# Reading a Methionine Surface: Nanobody Mutations Against a Bacterial Monooxygenase

A methionine is the landmark of this site. It sits on a helix among small alanines, offering a flexible, greasy side chain where its neighbors offer little more than a methyl group. The target is an antibiotic biosynthesis monooxygenase from bacteria, possibly one domain of a longer protein. The binder is a nanobody, a single antibody domain that reaches its target mainly through three loops, CDR1 to CDR3.

Structures and outcomes here are computed, not measured: a model predicts each interface and estimates how binding changes. Whether any of these proteins binds in reality is unknown.

Target sequence: MTVRVVAHLRAQEGKGAVLGEALKGLIEPTRAEPGNISYELLASLDDDRDFTFVEEYQDSEALDAHMQTPHVAAAMAAMPELVDGGLDLRTYRQVG

Starting binder sequence: EVQLVESGGGLVQAGGSLRLSCAASGSISSILFMGWYRQAPGKQRVVVASITSNDDTDYSNSVKGRFTISRDNAKNTVYLQMNSLKPEDTAVYYCWLIDSDFRFYWGQGTQVTVSS

The two are predicted to dock like this:
């Protein structure tokens, strides 16, 4: 059973472009992970501070492995300076 | 409410050592990631070190080989061993963490002052 992930992030005031570039840096390394099926970054059409990842992993172990990678660790260390508050990450299974 | 409490800061001469600790208290979900950053006077805050729940570590180039981050899972505590301290390490050191619900928490900071 694959795991779908939606993660919302909102940049701090004036940090939208910097956050966007930092988040783009996750794409290639994440797609190279053995258990990643897809990894897409979306930017809001109306708010340049608003970003969303849409992700899919082979199983929950693959998602756990993703969270332990060096590229995720480096990104998370940067987030307090760039992101307003935290991130809203939710996991799903597909039902339709 | 989650609270981060830093300790171990102070005044030390160049070449000396300090050990910082940061304990998470309150109703906290599992900790995924903990770290330290510092802010020197008149400078922006920068990352110093981080550690994952699997004990994978990462360090800024300015502290590699001198600082060691570690954690005690049973106590929800992260440590920063700072050896071979230099005047440029003078800063307020903040710990922070990300829990399994991806909430960010910060401590109030602890001052480290390295005199020549």
């Amino acid at each position: 059973m694959t795991v779908r992930v939606v993660a919302h992030l909102r940049a701090q005031e004036g940090k939208g472009a910097v956050l966007g570039e930092a988040l783009k840096g996750l794409i290639e390394p994440t797609r190279a992970e053995p258990g990643n099926i897809s990894y897409e970054l979306l930017a809001s059409l109306d708010d340049d501070r608003d970003f969303t990842f849409v992700e899919e992993y082979q199983d929950s172990e693959a998602l756990d492995a993703h969270m332990q990678t060096p590229h995720v660790a480096a990104a998370m260390a940067a987030m307090p300076e760039l992101v307003d508050g935290g991130l809203d990450l939710r996991t799903y299974r597909q039902v339709g | 409410e989650v609270q981060l409490v830093e300790s171990g800061g102070g005044l030390v001469q160049a070449g000396g050592s300090l050990r910082l600790s940061c304990a998470a208290s309150g109703s906290i979900s599992s900790i995924l990631f903990m770290g330290w950053y510092r802010q020197a006077p008149g400078k922006q805050r920068v990352v110093v070190a981080s550690i994952t729940s699997n004990d994978d570590t990462d360090y800024s180039n300015s502290v590699k080989g001198r600082f060691t981050i570690s954690r005690d899972n049973a106590k929800n505590t992260v440590y920063l061993q700072m050896n071979s301290l230099k005047p440029e390490d003078t800063a307020v050191y903040y710990c922070w963490l990300i829990d399994s619900d991806f909430r960010f928490y910060w401590g109030q900071g602890t001052q480290v002052t390295v005199s020549s």

Numbering runs sequentially along each chain. The landmark is the target's M76. Around it lie M67, Q68, A73, A77 and P80, with L87 and L89 close by. Each variant below is compared with the parent sequence, the best design up to that point.

## F102L

F102 sits in the binder's CDR3 and packs against the target's M67, M76, L87 and L89. The mutation replaces its aromatic ring with a smaller, branched aliphatic chain. The variant is predicted to bind worse, so F102 stays. The model finds no reliable placement for L102; a plausible reason is that leucine fills less of this greasy pocket than phenylalanine.

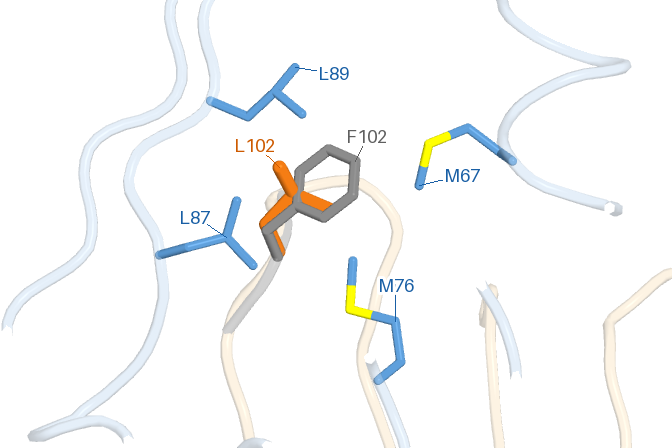
F102L laid onto the parent pose, with the old side chain gray, the new one orange and the target's M67, M76, L87, L89 blue. Here and below, any dashes link polar atoms that lie close in one sampled model; the text counts only contacts that most of the models share.

## S53G and F104A

Two mutations come together. S53, in CDR2, hydrogen-bonds to the target's Q68. F104, in CDR3, covers M79, P80, V83, G85, G86 and L87. Glycine removes the serine's hydroxyl, and alanine removes nearly all of the phenylalanine. Predicted affinity falls, and the parent sequence is kept. Neither new residue is placed with confidence. Both losses could contribute, and this variant cannot separate them.

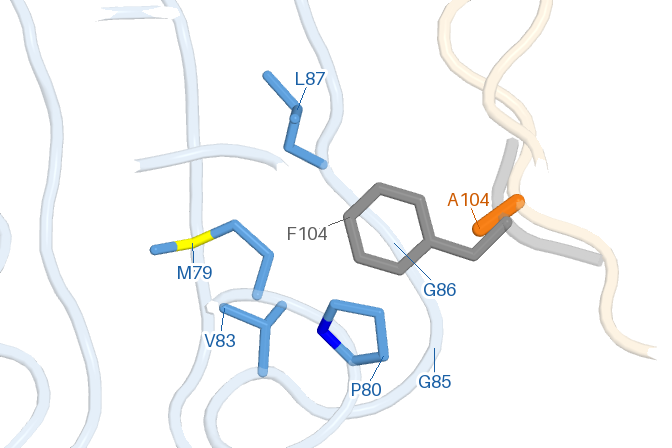
F104A laid onto the parent pose, with the target's M79, P80, V83, G85, G86 and L87.

## I98E

I98, another CDR3 residue, packs against the target's M76. Glutamate exchanges its greasy side chain for a negatively charged one. Predicted affinity falls steeply, and I98 is retained. No trustworthy position emerges for E98. The likely problem is charge: a carboxylate gains nothing from a methionine and pays to lose its water.

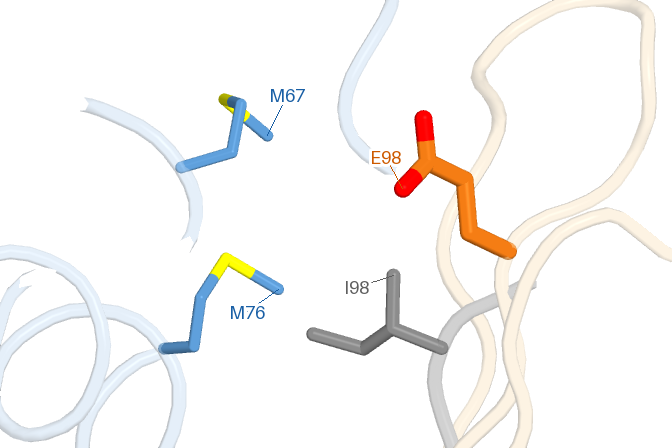
I98E, with the target's M67 and M76.

## T52R and F102V

T52, in CDR2, only grazes the target's Q68 and A73, while F102 makes the broad contacts described earlier. Here arginine replaces the threonine and valine replaces the phenylalanine. The pair is predicted to bind much worse and is not carried forward. Neither replacement settles into a dependable pose. Valine's small size probably hurts, as leucine's seemed to, but the share due to the arginine is unknown.

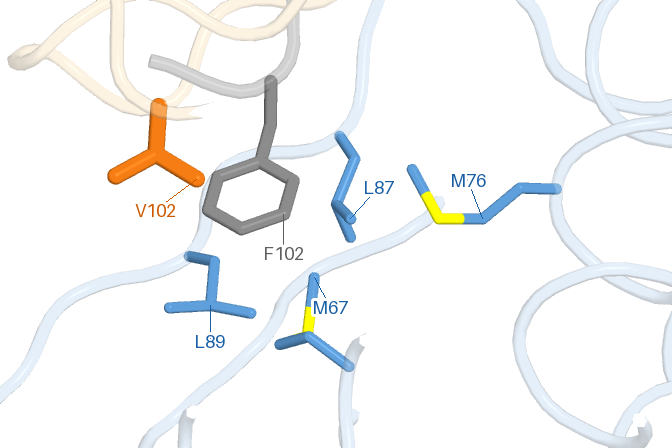
F102V, with the target's M67, M76, L87 and L89.

## T52V

This mutation changes T52 alone, swapping its hydroxyl for a methyl group at nearly constant size. Predicted affinity is essentially unchanged, and the parent sequence stands. V52 still brushes A73 but no longer reaches Q68. Since the threonine's contacts were marginal, there was probably little to lose.

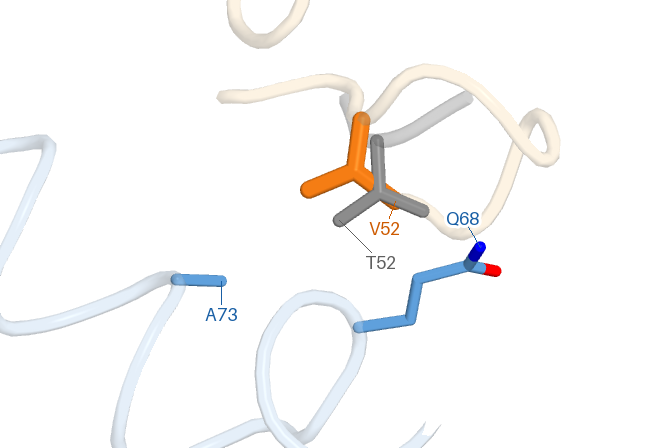
T52V, with the target's Q68 and A73.

## D56G

D56 lies in CDR2, where its acidic side chain lightly touches the target's Q68. Glycine removes both the side chain and its charge. This variant is predicted to bind better and becomes the new parent sequence. G56 touches Q68 just as lightly, but the surroundings shift: F33 now packs on V72 and T52 on Q68, while F102 loses its packing on M76. Removing an acid that earned little may have let its neighbors settle closer.

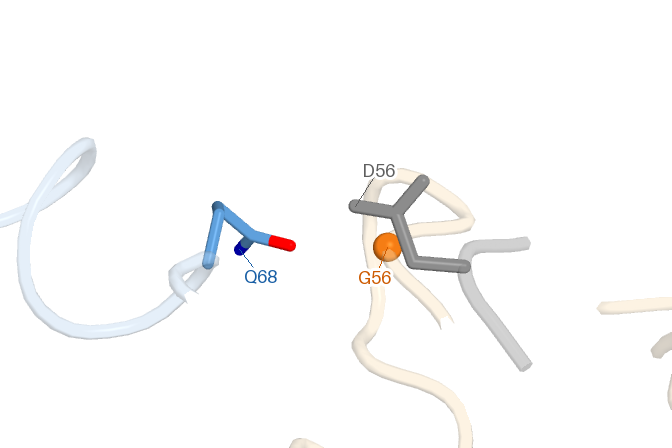
D56G, with the target's Q68.

## D55Y

Next door in CDR2, D55 also makes only slight contact with Q68. Tyrosine replaces a small acid with a large, uncharged aromatic. Predicted affinity rises, and Y55 joins the parent sequence. Yet Y55 meets Q68 as faintly as the aspartate did, so the contacts do not explain the gain.

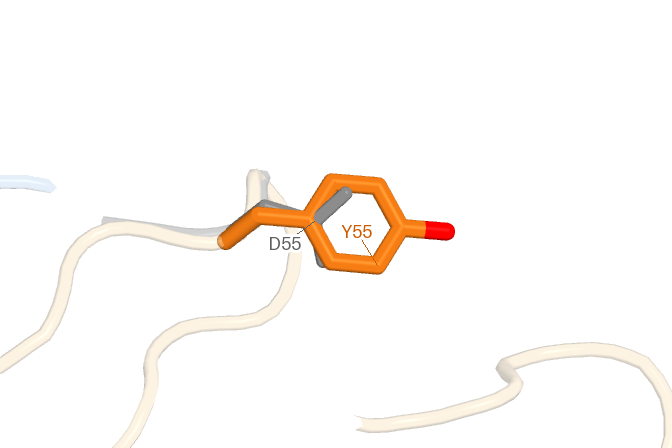
D55Y, with no target residue close enough to be drawn.

## D58L

D58, near the end of CDR2, packs against the target's A74. Leucine offers a greasy side chain in place of a charged one. The model sees practically no difference in binding, and D58 remains. L58 extends its packing to A73 as well as A74, but T52 gives up its packing on Q68. That exchange may be why the better-matched side chain brings no net gain.

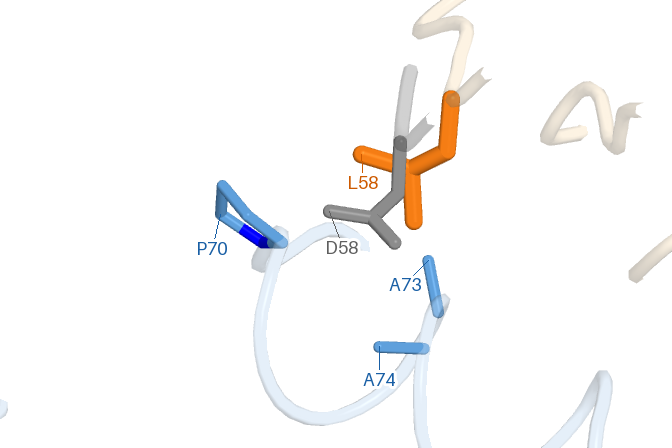
D58L, with the target's P70, A73 and A74.

## S50N

S50 sits at the start of CDR2, and in the current parent its side chain hydrogen-bonds to the backbone of the target's A73. Asparagine is also polar, but larger. The variant is predicted to bind worse, leaving S50 in place. N50 merely skims A73 and A77, the hydrogen bond is gone, and Y37 no longer packs on P80. The extra bulk probably fits poorly beside the alanines.

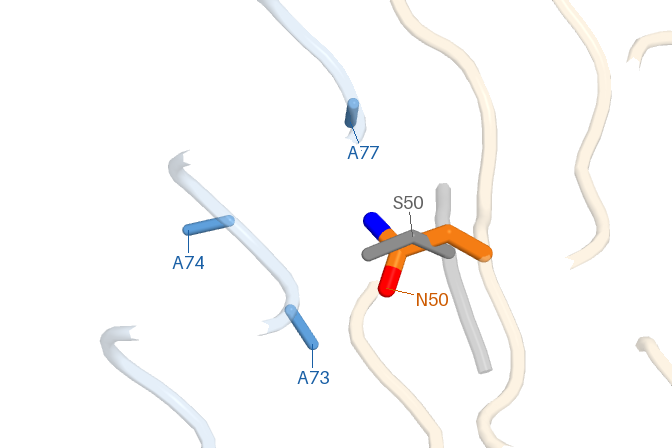
S50N, with the target's A73, A74 and A77.

## D58I

Position 58 is changed again, from the aspartate resting on A74 to isoleucine, which branches closer to the backbone than leucine. Predicted affinity holds level, and the aspartate is kept once more. I58 packs on P70, A73 and A74. In this parent, then, wider greasy contact at position 58 does not by itself improve the prediction, and the contacts do not show why.

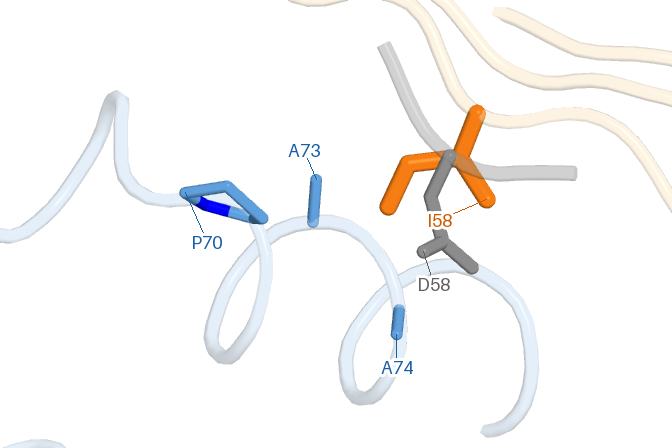
D58I, with the target's P70, A73 and A74.

## F33Y and G56L

F33, in CDR1, packs on the target's V72, A73 and M76; G56, in CDR2, just touches Q68. Tyrosine adds a hydroxyl to the first, and leucine gives the second a greasy side chain. Together they are predicted to bind better, and both enter the parent sequence.

Y33 keeps A73 and M76, gives up V72, and gains a side-chain hydrogen bond to the backbone of M67. L56 packs on P70. Nearby, W96 and I98 now pack on P80, Y37 trades P80 for E81, and T52 loses its packing on Q68. The new hydrogen bond and the new greasy contact are both plausible sources of the gain, but it belongs to the pair.

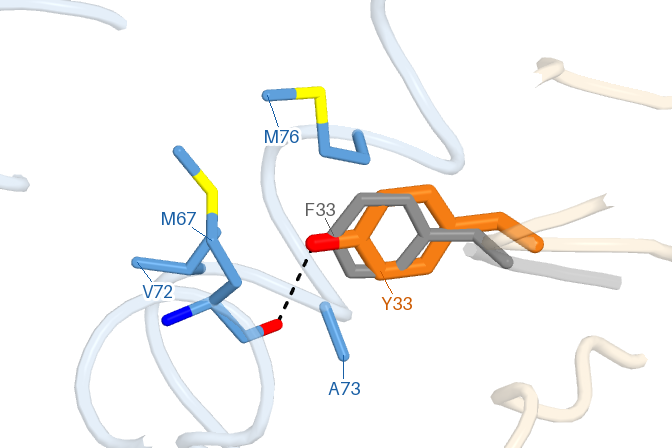
F33Y, with the target's M67, V72, A73 and M76.

## D58L, in the updated parent

The leucine mutation returns at position 58, now alongside Y33 and L56. In this setting D58 only lightly touches A74. Predicted affinity rises this time, and L58 is carried forward. It packs on A73 and A74, as it did before, so the contacts at this position alone cannot account for the different result. The changed surroundings presumably matter, with no packing by T52 on Q68 left to lose.

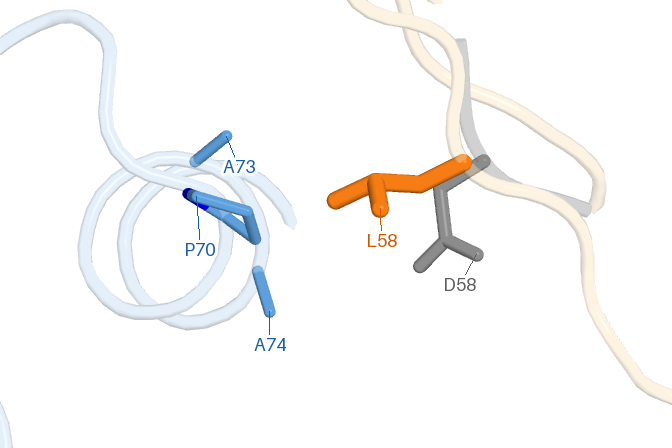
D58L in the updated parent, with the target's P70, A73 and A74.

## R103Q

R103 lies in CDR3 between two key phenylalanines, but has no steady contact with the target. Glutamine removes its positive charge. The prediction barely moves, and the arginine stays. Q103 makes only passing contact with G86 and L87, probably too little to matter.

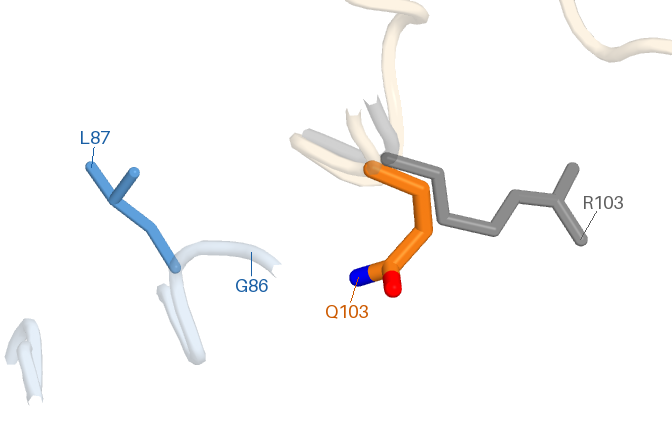
R103Q, with the target's G86 and L87.

## N54G and R103Q

The glutamine is now paired with a CDR2 mutation. N54 packs on the target's Q68 and also hydrogen-bonds to it through its own backbone; R103 still has no steady contact. The double variant is predicted to bind about as well as its parent, which is kept. G54 loses the packing but keeps the backbone hydrogen bond, while Q103 again grazes G86 and L87. Survival of that bond may explain the tolerance.

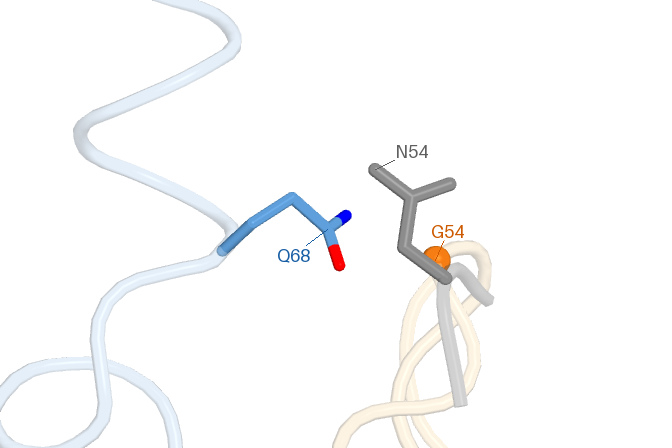
N54G from the double variant, with the target's Q68.

## N54G alone

Here the asparagine, with the same packing and backbone hydrogen bond to Q68, is replaced by itself. Predicted affinity stays flat, and N54 is retained. The backbone bond persists without the side chain, and Y37 gains packing on A77. The asparagine side chain seems to add little of its own.

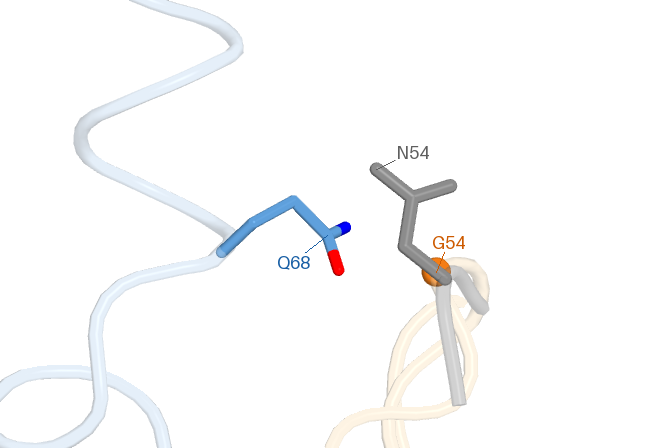
N54G alone, with the target's Q68.

## F102R and F104L

Both CDR3 phenylalanines change at once. F102 packs on M67, M76, L87 and L89 and shares a backbone-to-backbone hydrogen bond with L87; F104 covers the surface from M79 and P80 to L87. Arginine brings charge to the first position, and leucine brings a smaller, non-aromatic side chain to the second. The variant is predicted to bind far worse, and the parent sequence is unchanged. Neither residue finds a credible pose. A charge facing methionines and leucines is a likely culprit, though the two effects remain entangled.

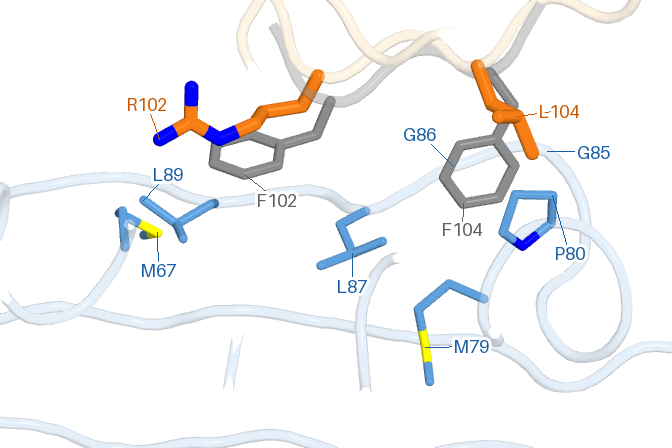
F102R and F104L laid onto the parent pose, with the target's M67, M79, P80, G85, G86, L87 and L89.

## M34E

M34 belongs to CDR1 but has no steady contact with the target. Glutamate makes this position acidic. Predicted affinity is much the same, and M34 stays. E34 has no steady contact either, which fits the flat result.

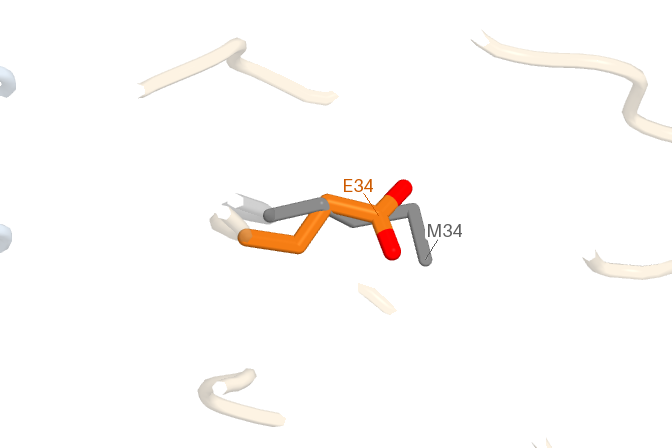
M34E, with no target residue close enough to be drawn.

## The final design

The best design carries F33Y, D55Y, D56L and D58L relative to the start, and is predicted to bind far better than it.

Final binder sequence: EVQLVESGGGLVQAGGSLRLSCAASGSISSILYMGWYRQAPGKQRVVVASITSNYLTLYSNSVKGRFTISRDNAKNTVYLQMNSLKPEDTAVYYCWLIDSDFRFYWGQGTQVTVSS

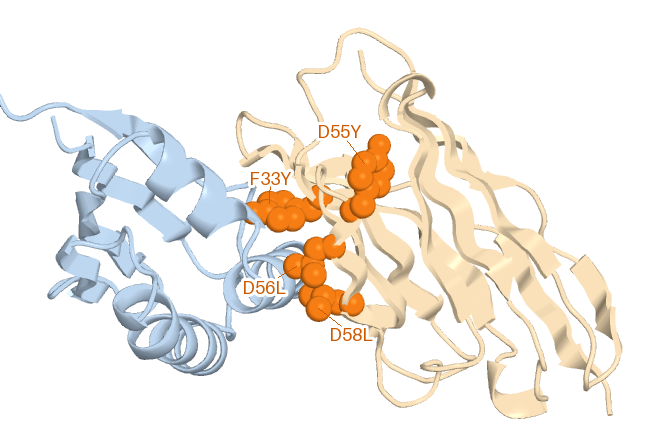
The whole final complex, with the target pale blue, the binder pale orange and the side chains that differ from the start shown as orange spheres.

## What this target wants from a binder

The predictions favor a greasy, largely aromatic CDR3. F102 belongs against M67, M76, L87 and L89: leucine alone is predicted to be worse, and valine and arginine fare badly in combinations. F104 should probably stay large and aromatic, although its replacements were never tested alone. Position 98 suits an uncharged, greasy side chain facing M76 and P80; glutamate there is strongly disfavored.

Along the helix, the predictions favor tyrosine at 33, reaching the backbone of M67, and leucine at 56, against P70, though these two were credited only as a pair. Leucine at 58 suits A73 and A74, but its benefit appears only in the later parent. Tyrosine at 55 helps for reasons the contacts leave open. A small serine at 50 is preferred to asparagine, even though the final model shows no notable contact for it.

Q68 is the polar exception, met by T52, S53 and the backbone of N54. Valine at 52 and glycine at 54 are tolerated, so these side chains look less critical. At the edge, R45 forms a salt bridge with E81, a sensible charge pairing that no variant tests. Above all, the predictions advise against placing charge on the methionine surface or shrinking the aromatic ring at 102.